# Side-chain replacements in a minibinder against an MXAN-0049 domain protein

The target was the Immunity MXAN-0049 protein domain-containing protein from Cystobacterineae.

Target sequence: MSFPSNFAPEAGLSIPVVHVKVASLLSELAPGDVQLIPADIEGQPDQYLVLVATRPIRCIDEKASEVSFWTPEQGVPEKIGQYMGVDRLRIDKTKVGNTQVFRPEGWEVVLIISEEIKDALERMGASGTRFEEV

Starting binder: MYAFQDPKGSLKGKLDKKDSKQRKELLRKNEFNLKDFDKNNPSKFKSKEEELSDGTIGIIEADKNGTLKIRFEN

In silico complex, binder last:
């Protein structure tokens, strides 16, 4: 089951690229949450797909997380009110509903999955994945 | 809920505001371009380049069938 990149963390790309076995799992468990675009990766004989999380959710628990915002004093008016930093991320689960794969709106550097998907990835032995509870 | 950890080790825990801003902008840029990918009109997809941490250039293009081609140059 182990292969060079289930999620292309070792390739260093910012976009998540998943092996077809992971894509099949996501299509089964969370078909409405993702777009999966077939990808041919140079030097990789296996089928991979680009994972697009299509439903951003405003879900950061601002009391439980360490957040900072862009302010007018910083001279970047187009960013005022947006997150400037998020540390010790925690999610307000009441905002998530039934969505199983998403990125926090305003902090889309993070890809978040349900426990069901995390457990399924671990059971299949997917490599290249590390998780932190949020 | 569980967050994927970036291979560079700091998506959840980046304390350096500059690094977080740069990472956010890269992901937003890639998400924007790929969210606009139309499998029925792949010729409208403009190729994208991303410089990786080791200086390698990742190049993402679409073919006529709606498949993304990912290749690497130094």
């Amino acid at each position: 089951m182990s292969f060079p990149s289930n999620f292309a963390p070792e390739a260093g790309l910012s976009i998540p690229v998943v092996h077809v076995k992971v894509a099949s799992l996501l299509s089964e468990l969370a078909p409405g949450d993702v777009q999966l675009i077939p990808a041919d990766i140079e030097g990789q004989p296996d089928q991979y797909l680009v994972l697009v999380a299509t439903r951003p959710i405003r879900c950061i628990d601002e009391k439980a997380s360490e957040v900072s915002f862009w302010t007018p004093e910083q001279g970047v008016p187009e960013k005022i009110g947006q997150y400037m930093g998020v540390d010790r991320l925690r999610i307000d689960k009441t905002k998530v509903g039934n969505t199983q794969v998403f990125r926090p709106e305003g902090w889309e550097v993070v890809l978040i999955i349900s426990e069901e998907i995390k457990d399924a990835l671990e059971r299949m032995g997917a490599s290249g994945t590390r998780f932190e509870e949020v | 809920m569980y967050a994927f950890q970036d291979p560079k080790g700091s998506l959840k825990g980046k304390l350096d505001k500059k690094d977080s801003k740069q990472r956010k902008e890269l992901l937003r840029k890639n998400e924007f371009n790929l969210k606009d990918f139309d499998k029925n009109n792949p010729s409208k997809f403009k190729s994208k380049e991303e410089e990786l941490s080791d200086g390698t250039i990742g190049i993402i293009e679409a073919d006529k069938n709606g498949t993304l081609k990912i290749r690497f140059e130094n």

All structures and binding outcomes here were predicted, not measured.

## P7D

The binder's loop residue P7, which had no lasting contact with the target, became aspartate. The replacement was predicted to be affinity-neutral and was not kept. D7 rested against target G128, apparently too modest a contact to matter.

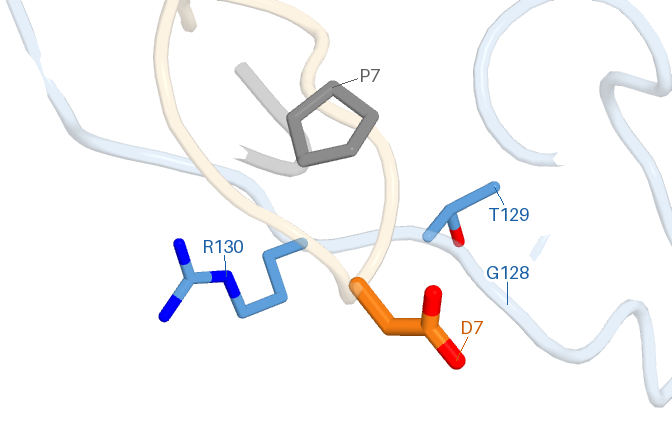
P7D beside target G128, T129 and R130, with the old side chain gray (overlaid on the new pose), the new one orange and target residues blue. These views use one predicted model apiece and draw its polar contacts as dashes; some don't hold up in repeat predictions, and the text doesn't count them.

## A3N

A3, in the binder's first strand, made a backbone hydrogen bond with target E132. The modeled complex suggested that asparagine left binding unchanged, and alanine stayed. N3 touched target V110 and preserved the backbone bond, which probably mattered more than the side chain.

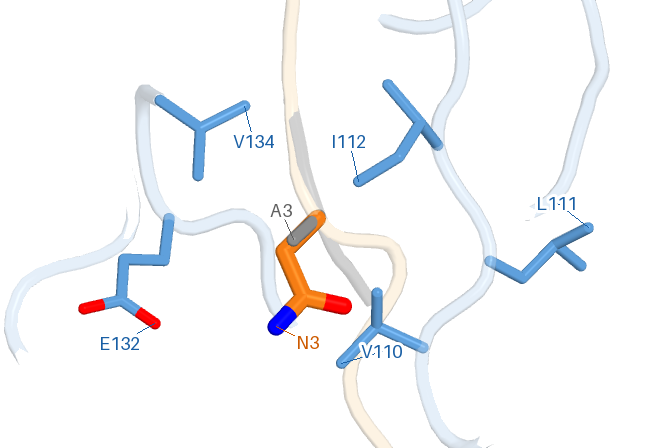
A3N near target V110, I112 and E132.

## K24Q

In the binder's helix, K24 lay against target W107 and V109. The glutamine variant was computed to bind as favorably as the start and was set aside. Q24 retained V109 and traded W107 for a hydrogen bond to target E108, plausibly an even exchange.

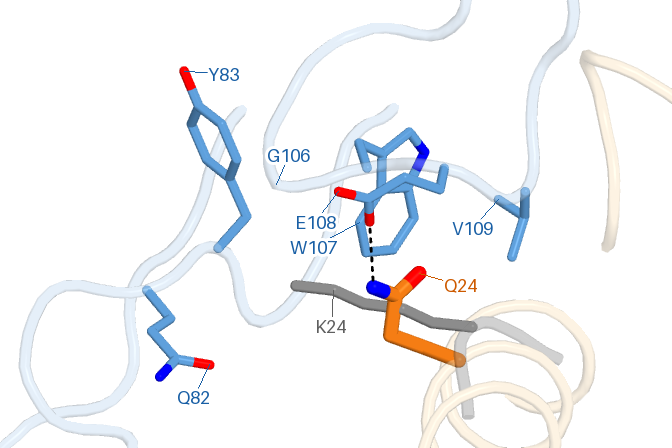
K24Q near target W107, E108 and V109.

## F37I

Isoleucine replaced the binder's loop residue F37, which leaned on target I37. The prediction classed this design as affinity-reducing, and it was dropped. The isoleucine reached target I37 and V52, but the binder shifted and its K35 lost a salt bridge to target E108. Hydrophobic character alone seemed insufficient.

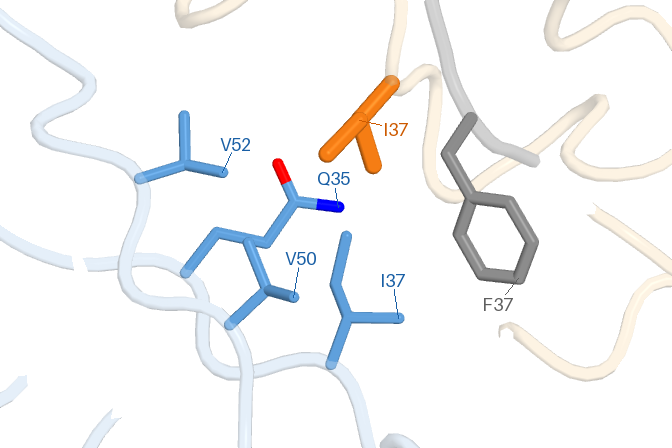
F37I among target Q35, I37, V50 and V52.

## F37V

The same phenylalanine, resting on target I37, next became valine. Modeling suggested looser binding than the start, so F37 remained. Valine still touched target I37, but the binder again moved and lost the K35 salt bridge. Both smaller, branched side chains may have lacked the ring's ability to hold the binder in place.

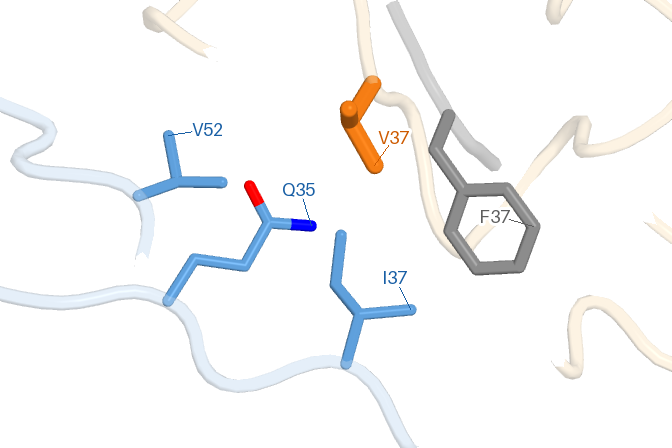
F37V beside target Q35, I37 and V52.

## K69S

K69, in the binder's fourth strand, formed a salt bridge with target D40. In the computed complex, the serine variant bound as favorably as the start, and it was not adopted. S69 only grazed D40, suggesting that the charge pair contributed little.

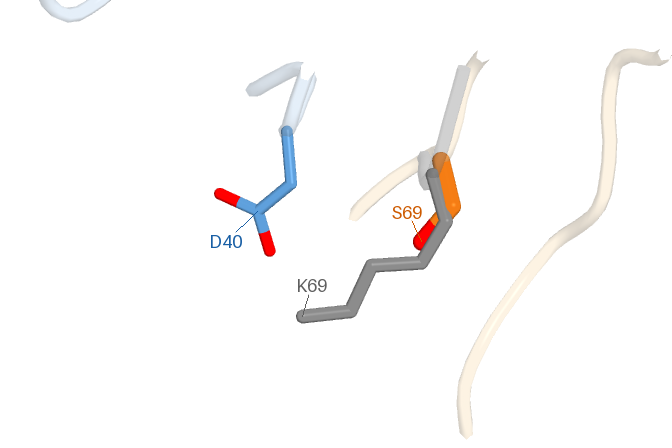
K69S opposite target D40.

## L68A

Alanine replaced binder L68, which nestled against target I37, A39 and V50 while its backbone bonded to P38 and D40. The design was predicted to be affinity-reducing and was discarded. A68 preserved the backbone bonds and the A39 contact, but lost I37 and V50 as the binder shifted. Strand pairing probably needed support from leucine's nonpolar bulk.

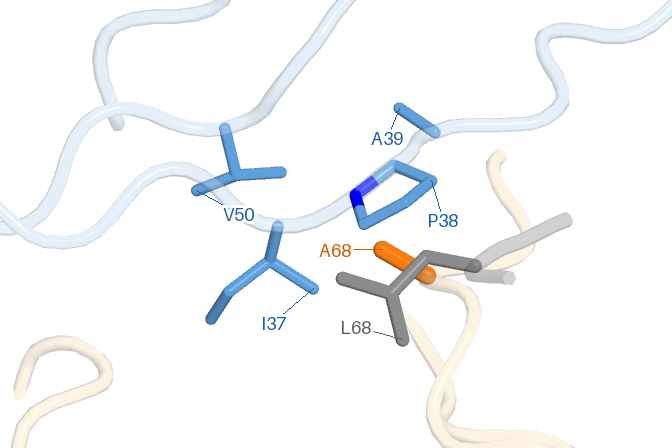
L68A against target I37, P38, A39 and V50.

## E31Y

E31, in the binder's helix, formed a salt bridge with target R103. The modeled complex suggested that tyrosine tightened binding greatly, making this the best design so far. Y31 lay against target V52, P56, R103 and E108 and hydrogen-bonded to the backbone of A53. A broad ring with a polar tip likely suited this mixed surface better than a carboxylate did.

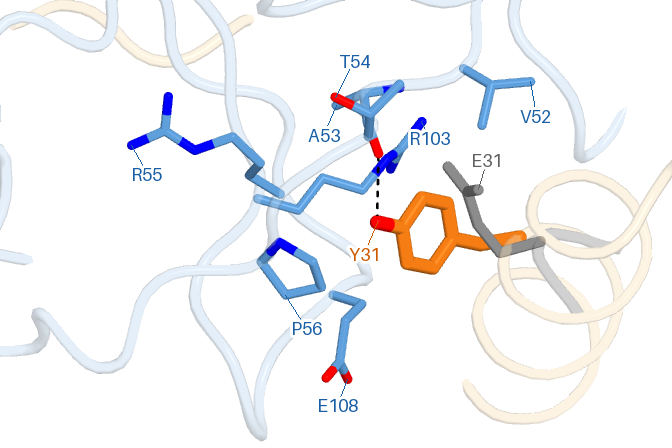
E31Y among target V52, A53, P56, R103 and E108.

## D54M

With Y31 carried forward, methionine replaced D54, a binder loop residue without persistent target contacts. This variant was computed to bind less favorably than the best design so far and was dropped. M54 did not engage the target either. Binder Y31 lost touch with target V52, but the contacts offered no clear explanation.

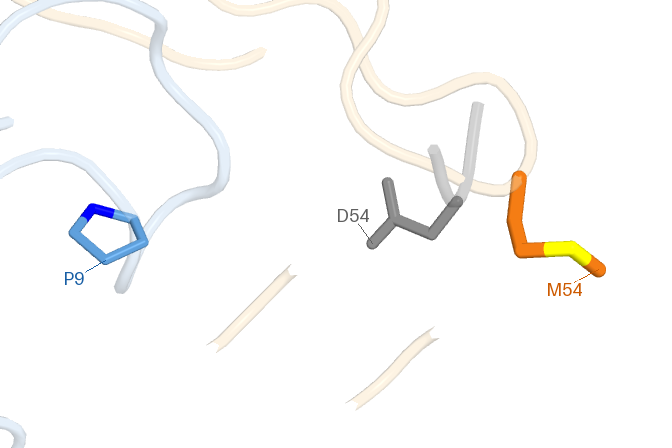
D54M with target P9.

## Y2T

Threonine replaced Y2 in the binder's first strand, where the tyrosine touched target E115, K118, F131 and E133 and paired with the backbone of I113. The prediction was affinity-neutral, and tyrosine stayed. T2 kept the pairing, still met K118 and F131, and hydrogen-bonded to E115, perhaps offsetting the missing ring.

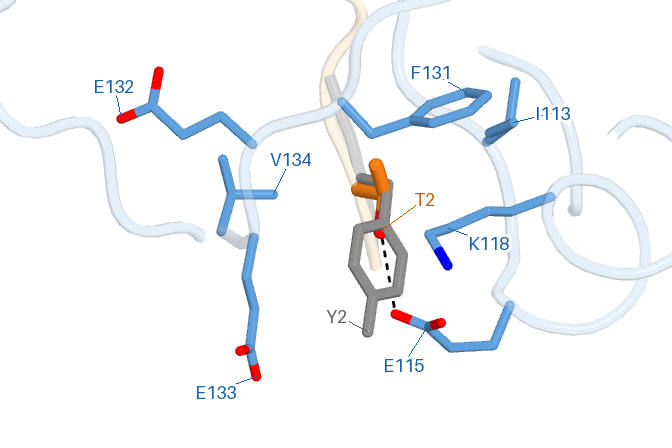
Y2T near target I113, E115, K118 and F131.

## E50W

E50, in the binder's second strand, touched target L13 and hydrogen-bonded to both the backbone and side chain of S14. Modeling suggested that tryptophan loosened binding greatly relative to the best design so far, and it was rejected. W50 lay against target S14 and I15 without those bonds, while binder L26 and L27 lost contact with S14. The bulky indole probably could not stand in for a hydrogen-bond acceptor.

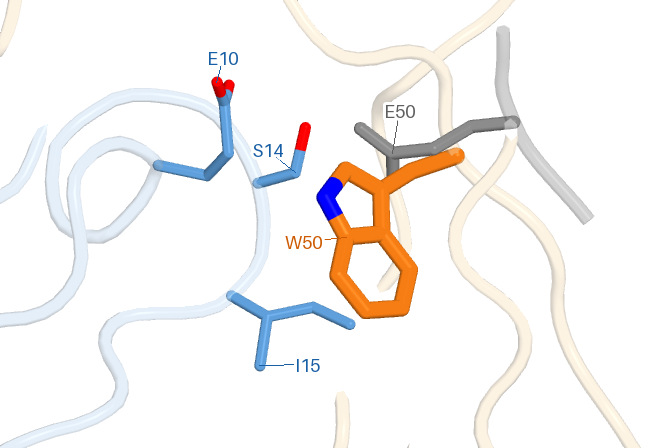
E50W near target E10, S14 and I15, with the old binder overlaid on the new pose.

## K69L

Binder K69, the salt-bridge partner of target D40, now became leucine. The variant was predicted to bind as favorably as the best design so far and was not kept. L69 touched D40 without pairing charges, implying, as serine had, that the bridge was dispensable.

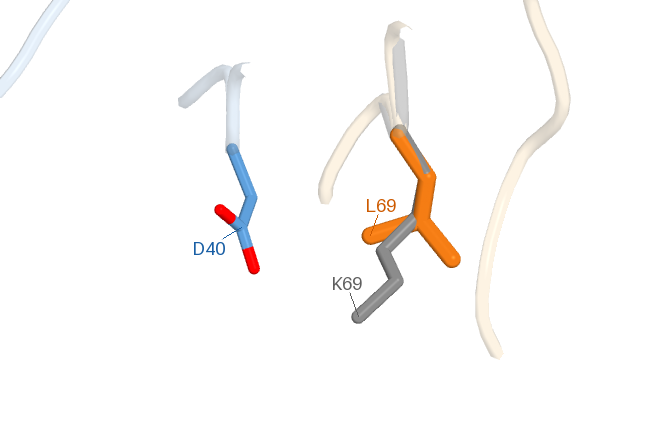
K69L opposite target D40.

## R28W

Tryptophan replaced R28, a binder helix residue that formed a salt bridge with target E108. The design was classed as affinity-reducing in the prediction, so arginine remained. W28 merely rested on E108, and binder Y31 lost its contact with target V52 and its bond to A53. Either the missing charge or the disturbed tyrosine could have been responsible.

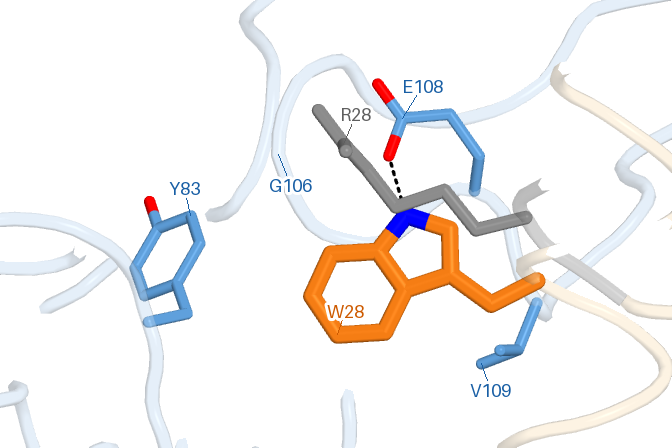
R28W near target Y83, G106, E108 and V109.

## F4P

F4, in the binder's first strand, touched target L111, T129 and F131 and made a backbone hydrogen bond with L111. The modeled complex suggested that proline did not change binding, and phenylalanine stayed. P4, lacking an amide hydrogen, lost the bond but met target F7, L111 and F131. That nonpolar contact may have compensated.

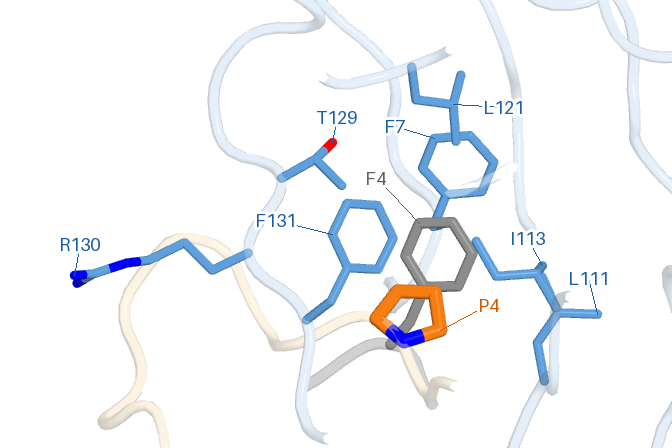
F4P among target F7, L111, T129 and F131.

## Y31N

Asparagine replaced binder Y31, which engaged target V52, A53, P56, R103 and E108. This variant was computed to bind far less favorably than the best design so far and was discarded. N31 held no lasting target contact, and the binder moved. Like glutamate, it lacked a ring, supporting the inference that tyrosine's reach and surface mattered.

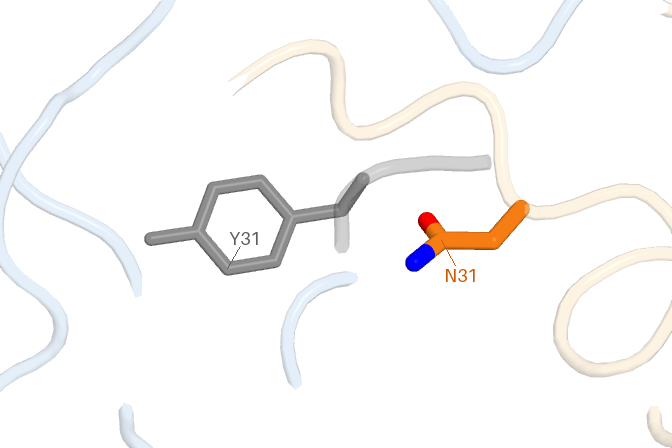
Y31N, with the old binder overlaid on the new pose and no target residue near enough to draw.

## R23L

R23, in the binder's helix, hydrogen-bonded to the backbone of target A11 and G12. Its replacement by leucine was predicted to be affinity-enhancing, and this became the best design so far. L23 settled against target V17 and I41 as the binder repositioned, and binder F4 gained contact with target L121. Covering a nonpolar patch likely helped, although its effect could not be separated from the wider rearrangement.

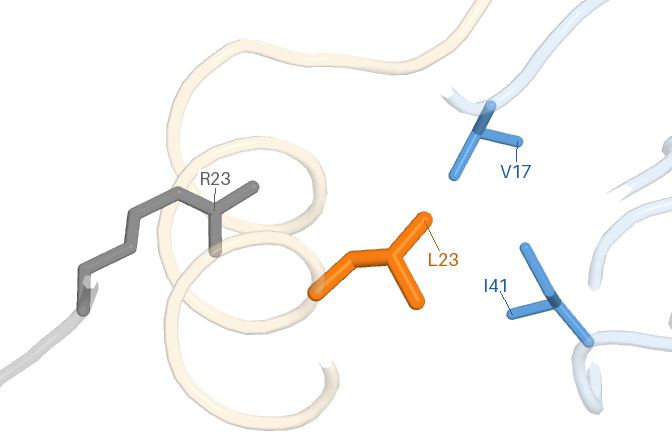
R23L beside target V17 and I41, with the old binder overlaid on the new pose.

## S47K

In the design carrying L23 and Y31, lysine replaced S47, a binder loop residue with no stable target contact. Modeling suggested unchanged binding, and serine stayed. K47 found no partner on the target either, which probably explained the tolerance.

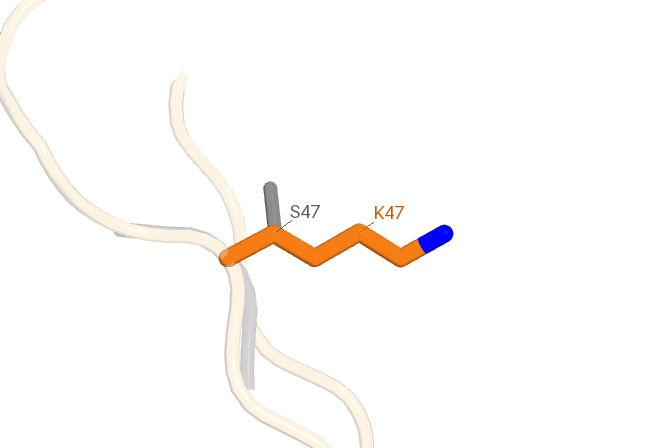
S47K, with no target residue near enough to draw.

## The design carrying R23L and E31Y

The best design overall combined E31Y and R23L. It was predicted to bind far better than the start, with a confidently modeled interface.

Final binder: MYAFQDPKGSLKGKLDKKDSKQLKELLRKNYFNLKDFDKNNPSKFKSKEEELSDGTIGIIEADKNGTLKIRFEN

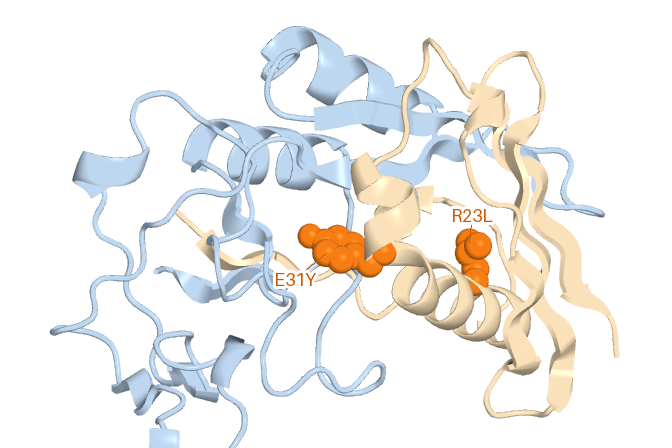
The final complex, with the target pale blue, the binder pale orange and side chains that differ from the start as orange spheres.

## What the predictions favored

The predictions favored a binder that paired backbones with the target in two places: binder residues 1–5 along target L111, I113 and R130–V134, and binder residues 68–70 along target P38–E42. Side chains at binder positions 2, 3, 4 and 69 tolerated the replacements tried, whereas position 68 favored leucine's bulk against target I37 and V50.

Elsewhere on the binder, the preferred side chains were tyrosine at 31, leucine at 23 against target V17 and I41, and phenylalanine at 37 against target I37. Glutamate at 50 and arginine at 28 were each preferred to tryptophan, though both were tested before R23L moved the binder. In the final pose, binder Y31 met target L13, I15 and E108, binder R28 had turned to target P9 and L13, and binder E50 had left the interface. The binder's L11, never varied, now lay against target V18, V22, L121 and T129.

The changes to avoid, by these predictions, were smaller side chains at binder positions 31, 37 and 68, tryptophan at 28 or 50, and, for unclear reasons, methionine at 54.